Editing a minibinder against a HIT domain-containing protein

The target is a HIT domain-containing protein: MIYENLLIKVEVEPSEIPWVKVFAKRKVKEFSDCTLEEKAEIFRVIDIIEKAMLSYFNADKINIASFGNILPQVHWHIMARFESDSYFPGPMWGKKQREPQLDLPDFDVFFTQLAKQL

The starting binder is: SYRNAKTLIAIAREVFADKGFTLLKAKPITIGGRRYIILSLRDKEGRLRIYRVDRRTANLKRLL

Here is the predicted structure of the unmutated complex.
């Protein structure tokens, strides 16, 4: 966990790509069950994360998605995608397309800096 | 600016209830021009817990 407040928490997903999850702290099943304040805080943090990933990693695309079939508590994925990552253009849980060619800056430095910006 | 106090209190009640805590009292206060909410809770063992919520950032700090 790299950041939390009363409304949300931000966790790192270990992966070849930079990938974080933004959770509602309340155990809310669906996004429409969130208050306006919770929705606003989630999207404030998503915007900061996306900009930071683009700036630091020079990603080809940021993917933003919310699922919940396994953990039915509102959480949003923010993923820095690269044409040379293992799965592009498919999802990270899909068919592997290639051996990855990722020469990325240090992730721990990034997450430490990101936490200070939230 | 500052988040709505009633909404933060309602969210806090649920967040802490999921931990087995009971919200006893919530008091908005201002300290040095900055607005907070003081939350008094009973933990699972019945002991008093005091938290402060910053109304600008939603940051949560344990005081007791």
């Amino acid at each position: 966990m790299i950041y939390e407040n009363l409304l949300i928490k931000v966790e790192v997903e270990p992966s070849e790509i930079p990938w974080v999850k933004v959770f509602a702290k309340r155990k809310v099943k669906e996004f429409s069950d969130c208050t306006l304040e919770e929705k606003a805080e989630i999207f404030r943090v998503i915007d900061i994360i996306e900009k930071a990933m683009l700036s630091y990693f020079n990603a080809d695309k940021i993917n933003i998605a919310s699922f919940g079939n396994i953990l039915p508590q509102v959480h949003w994925h923010i993923m820095a995608r690269f044409e040379s990552d293992s799965y592009f253009p498919g999802p990270m849980w899909g068919k592997k397309q290639r051996e990855p060619q990722l020469d990325l800056p240090d992730f721990d430095v990034f997450f430490t800096q990101l936490a200070k910006q939230l | 600016s500052y988040r709505n106090a009633k909404t933060l209190i309602a969210i806090a009640r649920e967040v802490f209830a999921d931990k087995g805590f009971t919200l006893l009292k919530a008091k908005p206060i201002t300290i040095g021009g900055r607005r907070y909410i003081i939350l008094s809770l009973r933990d699972k063992e019945g002991r008093l817990r005091i938290y402060r919520v910053d109304r600008r950032t939603a940051n949560l700090k344990r005081l007791l």

All structures and changes in binding described here are computed predictions, not measurements.

Q: In the binder's first helix, Ile11 rests against target Leu7 and Glu38, while Asp18 contacts target Lys27 and hydrogen-bonds to its backbone. What does Ile11Thr + Asp18Gln do?

A: The pair is predicted to impair binding, so the start remains the working design. Thr11 meets target Leu6, Leu7 and Arg26, and Gln18 hydrogen-bonds to the target backbone at Lys25 and Lys27. Losing nonpolar bulk at position 11 may outweigh the new contacts.

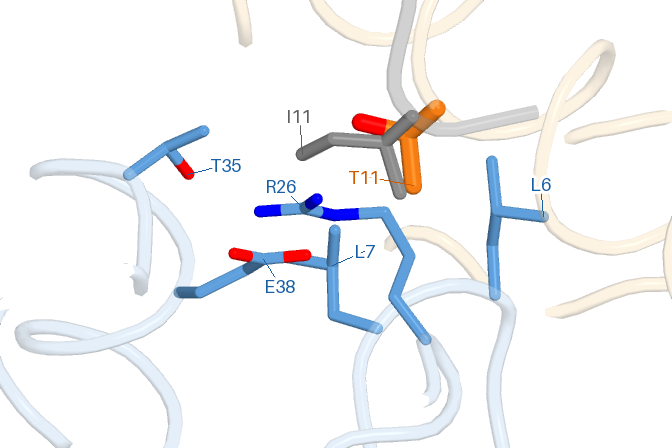
Ile11Thr near target Leu6, Leu7, Arg26 and Glu38, with the old side chain gray, the new one orange and target residues blue. Here and below, any dashes link polar atoms that lie close in one sampled model; the description keeps to bonds found in a majority of the models.

Q: Binder Leu8 and Ala12 both lie against target Leu6. How does Leu8Gln + Ala12Glu fare?

A: Computed binding goes down sharply, and the variant cannot be reliably placed on the target. Polar side chains probably make poor partners for this leucine.

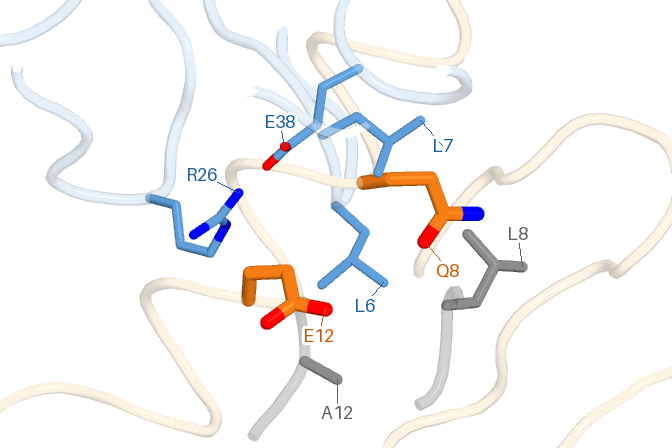
Leu8Gln + Ala12Glu overlaid on the earlier design's pose, with target Leu6, Leu7, Arg26 and Glu38.

Q: With binder Leu8 touching target Leu6, and binder Asp18 touching target Lys27, what follows from Leu8Glu + Asp18Glu?

A: This variant underperforms badly in silico, yielding no dependable complex. Burying a charge beside a leucine is a likely cost, though the longer acid at position 18 could contribute.

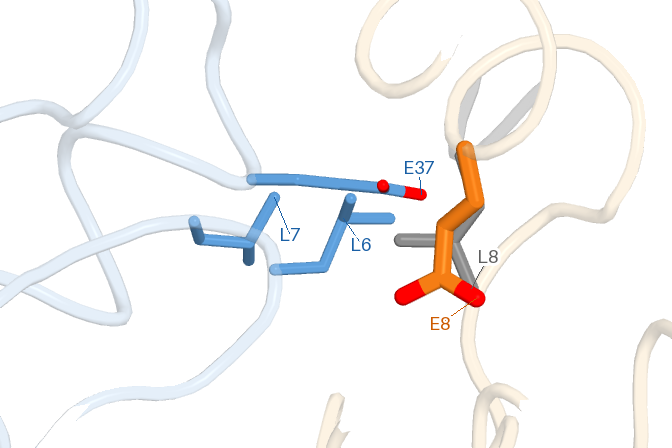
Leu8Glu beside target Leu6, Leu7 and Glu37.

Q: What if the same contact with target Leu6 is changed by Leu8Phe alone?

A: The edit is predicted to be neutral and is not kept. The ring reaches target Leu6, Leu7 and Glu37, suggesting that a larger nonpolar group fits but adds little.

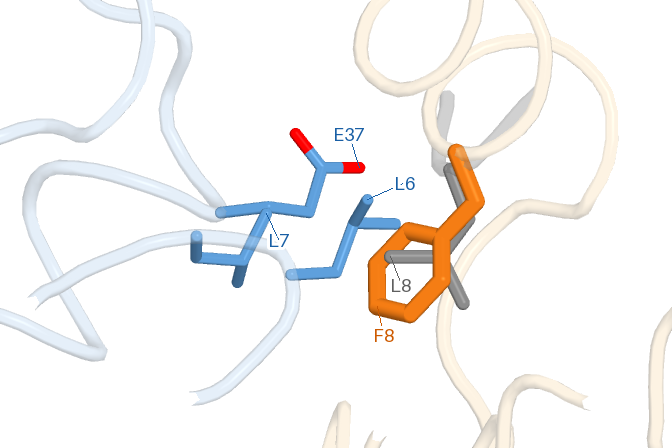
Leu8Phe with target Leu6, Leu7 and Glu37.

Q: Binder Glu14 forms a salt bridge with target Arg26, and binder Asp18 bonds to the backbone of target Lys27. What is the effect of Glu14Met + Asp18Gly?

A: It is expected to hurt greatly, and the binder's placement becomes uncertain. Methionine cannot form the salt bridge, and glycine has no side chain and can loosen a helix, so either edit could be responsible.

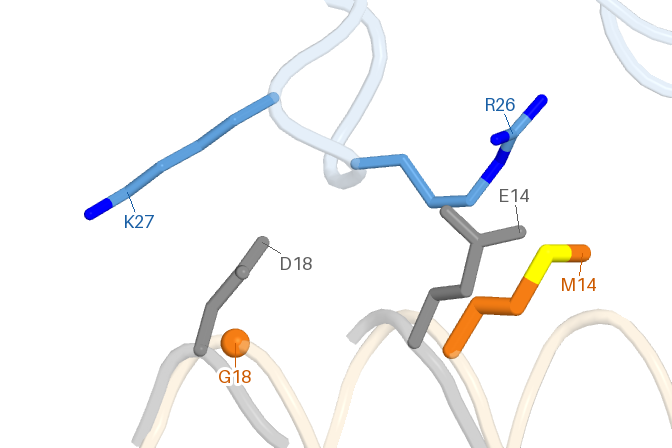
Glu14Met + Asp18Gly facing target Arg26 and Lys27.

Q: Binder Thr7 sits against target Thr35 and Glu37, and binder Val15 against target Lys25 and Arg26. How does Thr7Ser + Val15Asp compare with the working design?

A: It is predicted to be strongly deleterious, with no trustworthy bound arrangement. Despite the positive charges nearby, position 15 may need to cover the nonpolar stems of those side chains, although the serine's share is unknown.

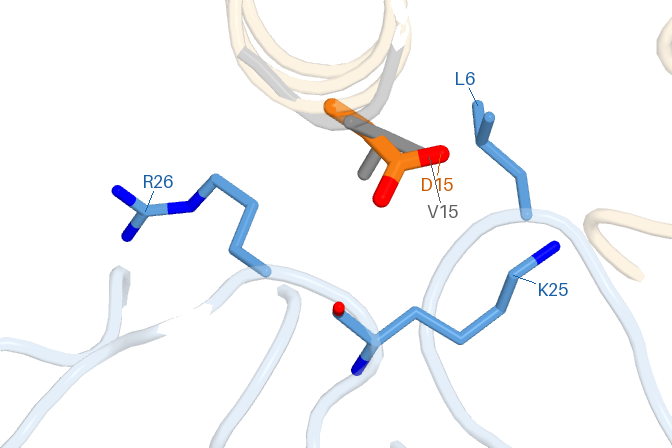
Val15Asp among target Leu6, Lys25 and Arg26.

Q: Arg3, in a binder loop, makes a salt bridge with target Glu41 but lies near the like charge of target Arg44. What does Arg3Val do?

A: Computed binding holds about steady, and the arginine stays. Val3 leans on target Glu37. Losing an attraction and a repulsion together may roughly cancel out.

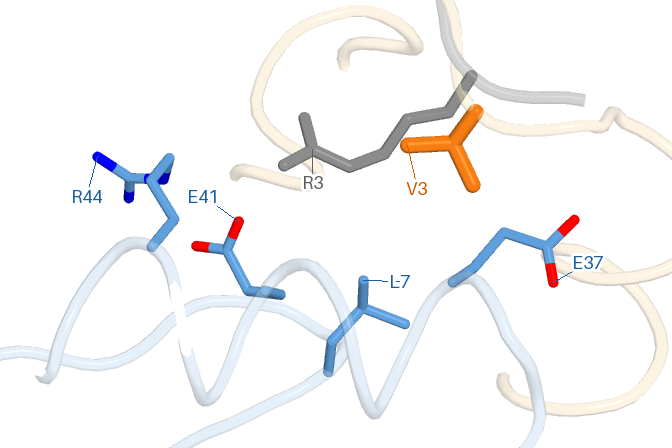
Arg3Val with target Leu7, Glu37, Glu41 and Arg44.

Q: Ala58, on the binder's fourth strand, touches target Asn5 and Leu7 and shares a backbone hydrogen bond with target Leu6. What comes of Ala58Thr?

A: The variant underperforms in silico. Thr58 keeps those contacts and adds a hydrogen bond to target Asn5, so the contacts do not explain the decline. A branched side chain may fit less comfortably here.

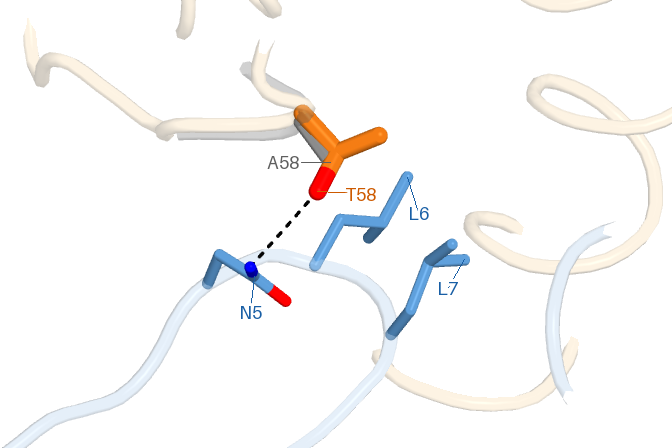
Ala58Thr alongside target Asn5, Leu6 and Leu7.

Q: Next along that strand, Asn59 only grazes target Tyr3, Glu4 and Asn5. How does Asn59Arg fare?

A: It is predicted to improve binding and enters the working design. Arg59 hydrogen-bonds to the backbone of target Leu118, and binder Leu60 now meets target Leu6. Arginine's length probably brings the end of the target chain within reach.

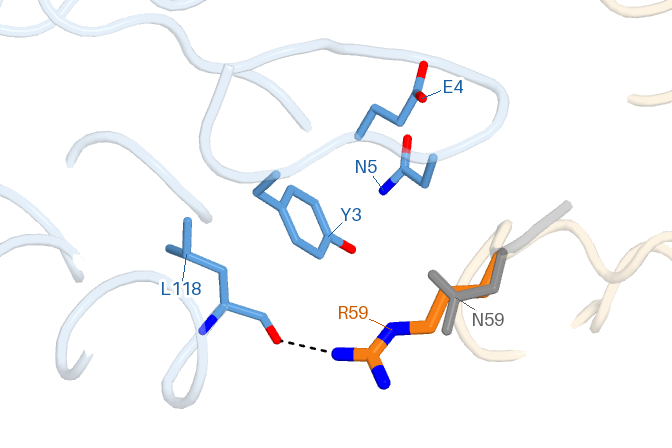
Asn59Arg with target Tyr3, Glu4, Asn5 and Leu118.

Q: Binder Glu14 still pairs with target Arg26, and binder Asp18 rests on target Lys27. What happens with Glu14Ser + Asp18Ala?

A: Computed binding goes down steeply. Ser14 touches target Arg26 without a salt bridge, and Ala18 makes no lasting contact. Both losses plausibly matter.

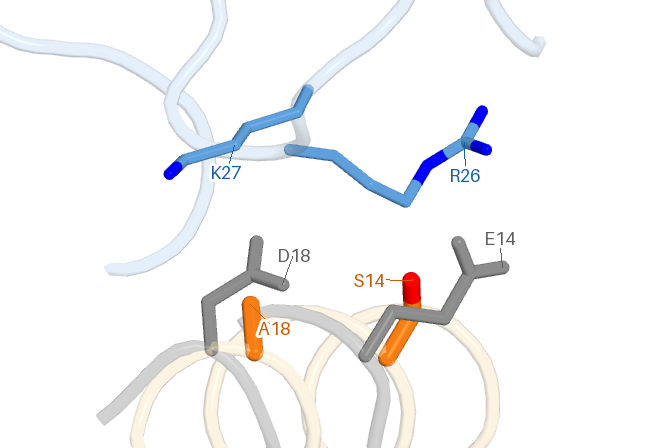
Glu14Ser + Asp18Ala opposite target Arg26 and Lys27.

Q: Binder Ala12 touches target Leu6, and binder Ala58 lies along target Asn5 to Leu7. What does Ala12Phe + Ala58Phe do?

A: The pair is expected to hurt severely, and no reliable complex emerges. One or both rings probably crowd the target loop that the alanines approach closely.

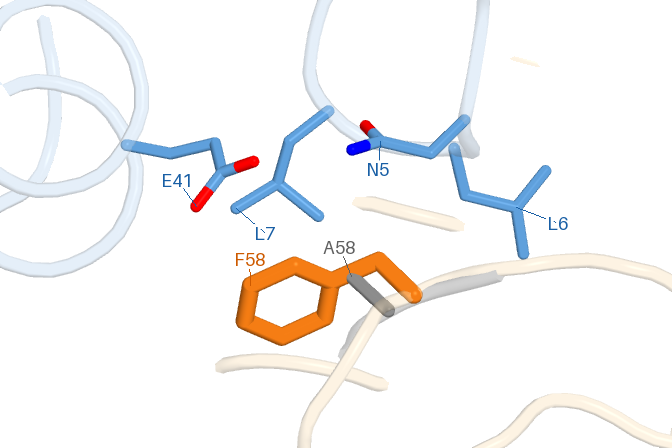
Ala58Phe near target Asn5, Leu6, Leu7 and Glu41.

Q: Glu14Leu changes only the binder's salt-bridge partner for target Arg26. What is the result?

A: It is predicted to impair binding greatly. Leu14 still lies against the arginine, but the salt bridge is gone and contacts shift elsewhere. This single edit suggests that position 14 needs its charge as well as its bulk.

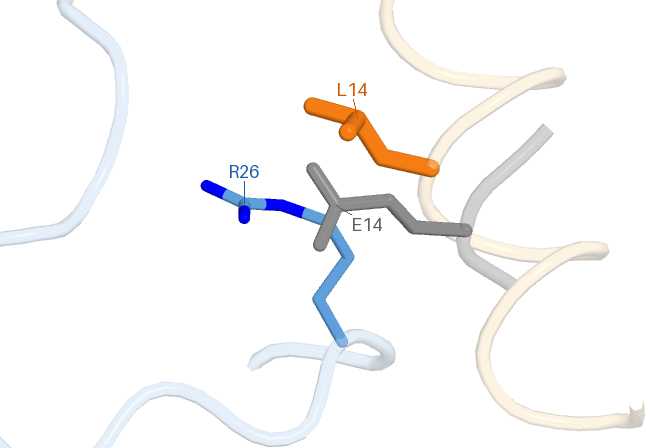
Glu14Leu beside target Arg26.

Q: Ile29, on the binder's first strand, has no consistent target contact, while Val53, on its third, touches target Leu6. How does Ile29Thr + Val53Leu compare?

A: It outperforms the working design in silico, and both edits are carried forward. Leu53 stays on target Leu6, now joined by binder Ile11, and binder Arg59 gains a hydrogen bond to target Tyr3. Thr29 remains off the interface, so a snugger fit from Leu53 is plausible, but neither edit is tested alone.

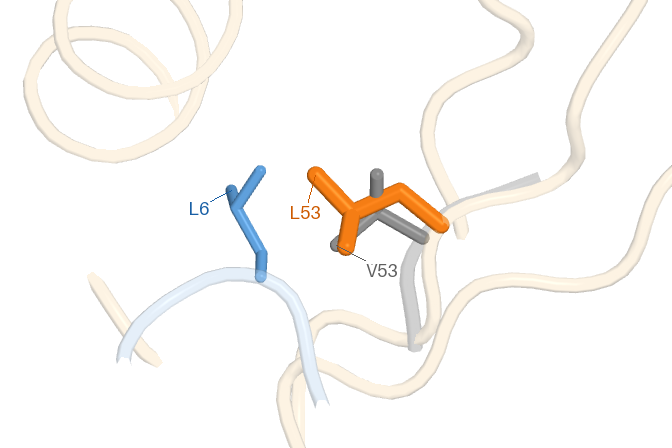
Val53Leu next to target Leu6.

Q: Binder Ala12 and Leu53 both border target Leu6. What follows from Ala12Tyr + Leu53Trp?

A: The variant is predicted to be highly deleterious, leaving its position on the target unresolved. The space around that leucine is probably too tight for one or both rings.

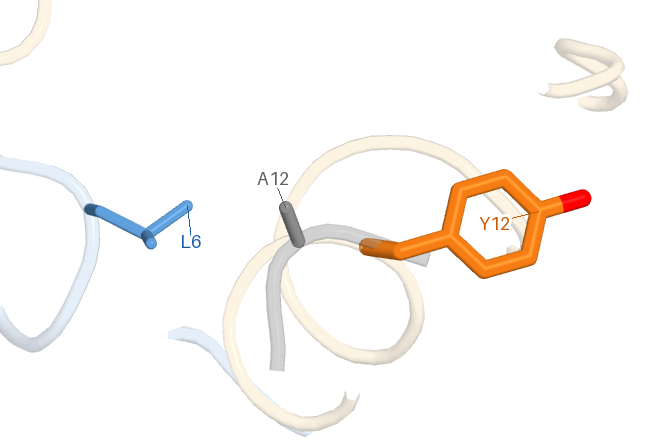
Ala12Tyr superimposed on the earlier design's pose, with target Leu6.

Q: Binder Arg3 now touches target Leu7, while still pairing with target Glu41 near Arg44. Ser40, on the binder's second strand, has no regular target partner. What does Arg3Phe + Ser40Arg do?

A: Computed binding goes up, and both edits join the working design. Phe3 lies against target Leu7 and Glu37, binder Thr7 gains contact with target Thr35 and a hydrogen bond to Glu37, and binder Arg40 makes no stable contact. The helix may sit better, but the credit cannot be assigned to either edit.

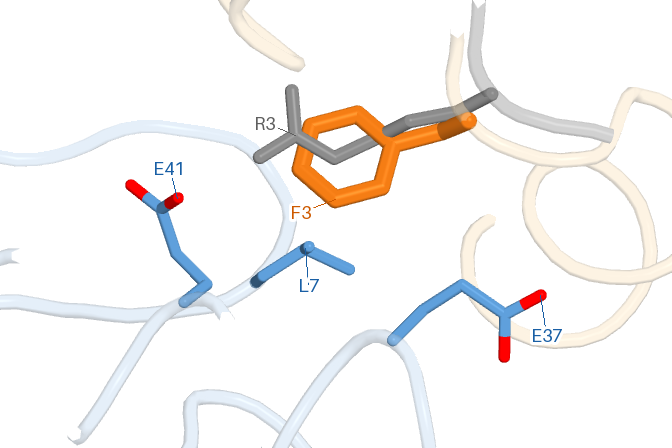
Arg3Phe with target Leu7, Glu37 and Glu41.

Q: Binder Val15 nestles among target Leu6, Lys25 and Arg26, while binder Leu60 now only brushes that leucine. How does Val15Ala + Leu60Val fare?

A: It underperforms by a wide margin in silico. Val60 meets target Leu6, but Ala15 hardly reaches it, and binder Asp18 loses target Lys27. A gap at position 15 seems the likelier cause, though the edits are not separated.

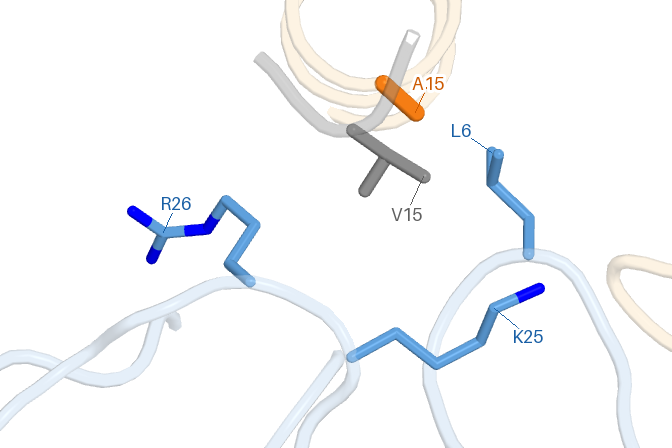
Val15Ala near target Leu6, Lys25 and Arg26.

Q: Binder Ile11 now spans target Leu6, Leu7, Arg26 and Glu38. What is the effect of Ile11Ala?

A: The edit is expected to hurt. Ala11 retains only target Leu6, and binder Thr7 loses its hydrogen bond to target Glu37, although binder Asn4 gains a backbone hydrogen bond there. As with threonine, the smaller side chain probably leaves this site underfilled.

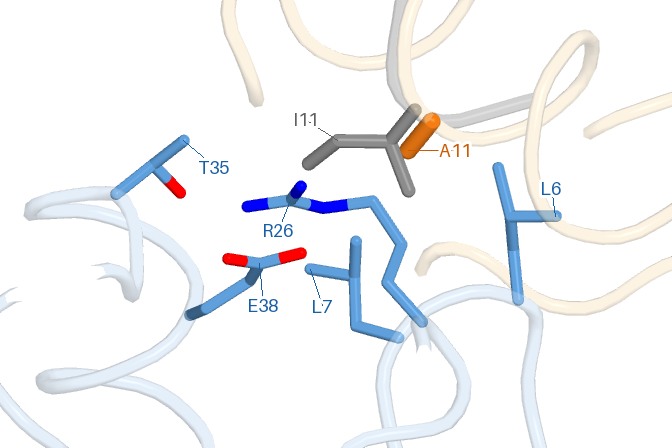
Ile11Ala among target Leu6, Leu7, Arg26 and Glu38.

Q: Binder Phe3 contacts target Leu7 and Glu37, and binder Asn4 just skims that glutamate. What happens with Phe3Lys + Asn4Lys?

A: The pair is predicted to be neutral and is not adopted. Each lysine keeps its predecessor's contacts, though the hydrogen bond from binder Thr7 to target Glu37 disappears. Position 3 apparently does not require a ring.

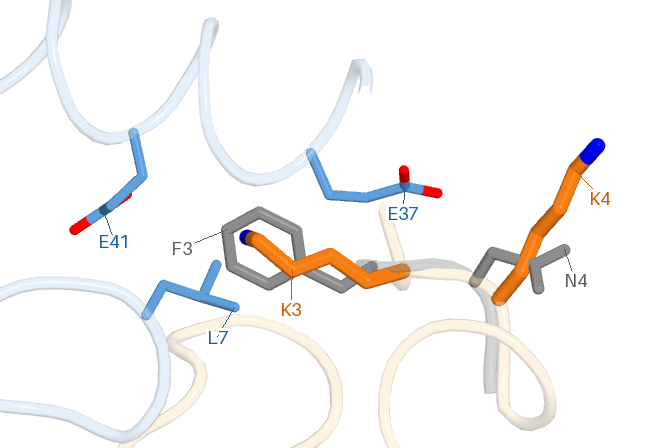
Phe3Lys + Asn4Lys with target Leu7, Glu37 and Glu41.

The best design carries Arg3Phe + Ile29Thr + Ser40Arg + Val53Leu + Asn59Arg, has a confidently modelled interface, and far outperforms the start in silico: SYFNAKTLIAIAREVFADKGFTLLKAKPTTIGGRRYIILRLRDKEGRLRIYRLDRRTARLKRLL

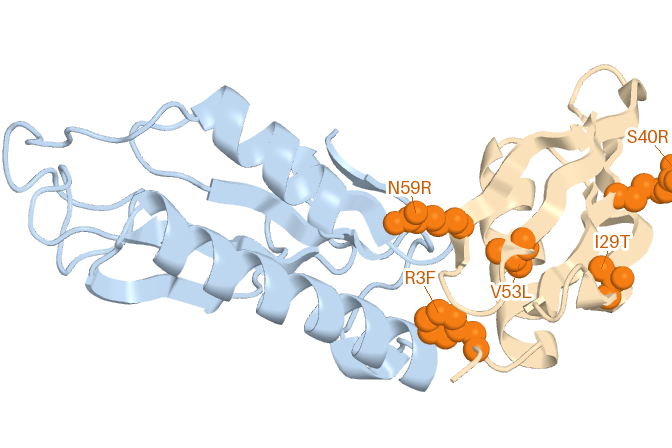
The whole final complex, with the target pale blue, the binder pale orange and side chains that differ from the start as orange spheres.

The predictions favor a close, nonpolar fit around target Leu6 and Leu7. On the binder, that means leucine or phenylalanine at 8, isoleucine at 11, valine at 15 and an aliphatic residue such as leucine at 53. Alanine suits 12 and 58, where the binder approaches closely and, at 58, bonds backbone to backbone with the target.

Around this core, they favor glutamate at binder position 14 for target Arg26, and arginine at 59 to reach target Tyr3 and Leu118. Binder Thr7 and Asp18 are reasonable to keep, though neither is edited alone, and position 3 tolerates varied side chains. The computed outcomes argue against polar or charged groups in the nonpolar core, aromatic rings at 12, 53 and 58 in the pairings tried, smaller side chains at 11 or 15, and giving up the salt bridge to target Arg26.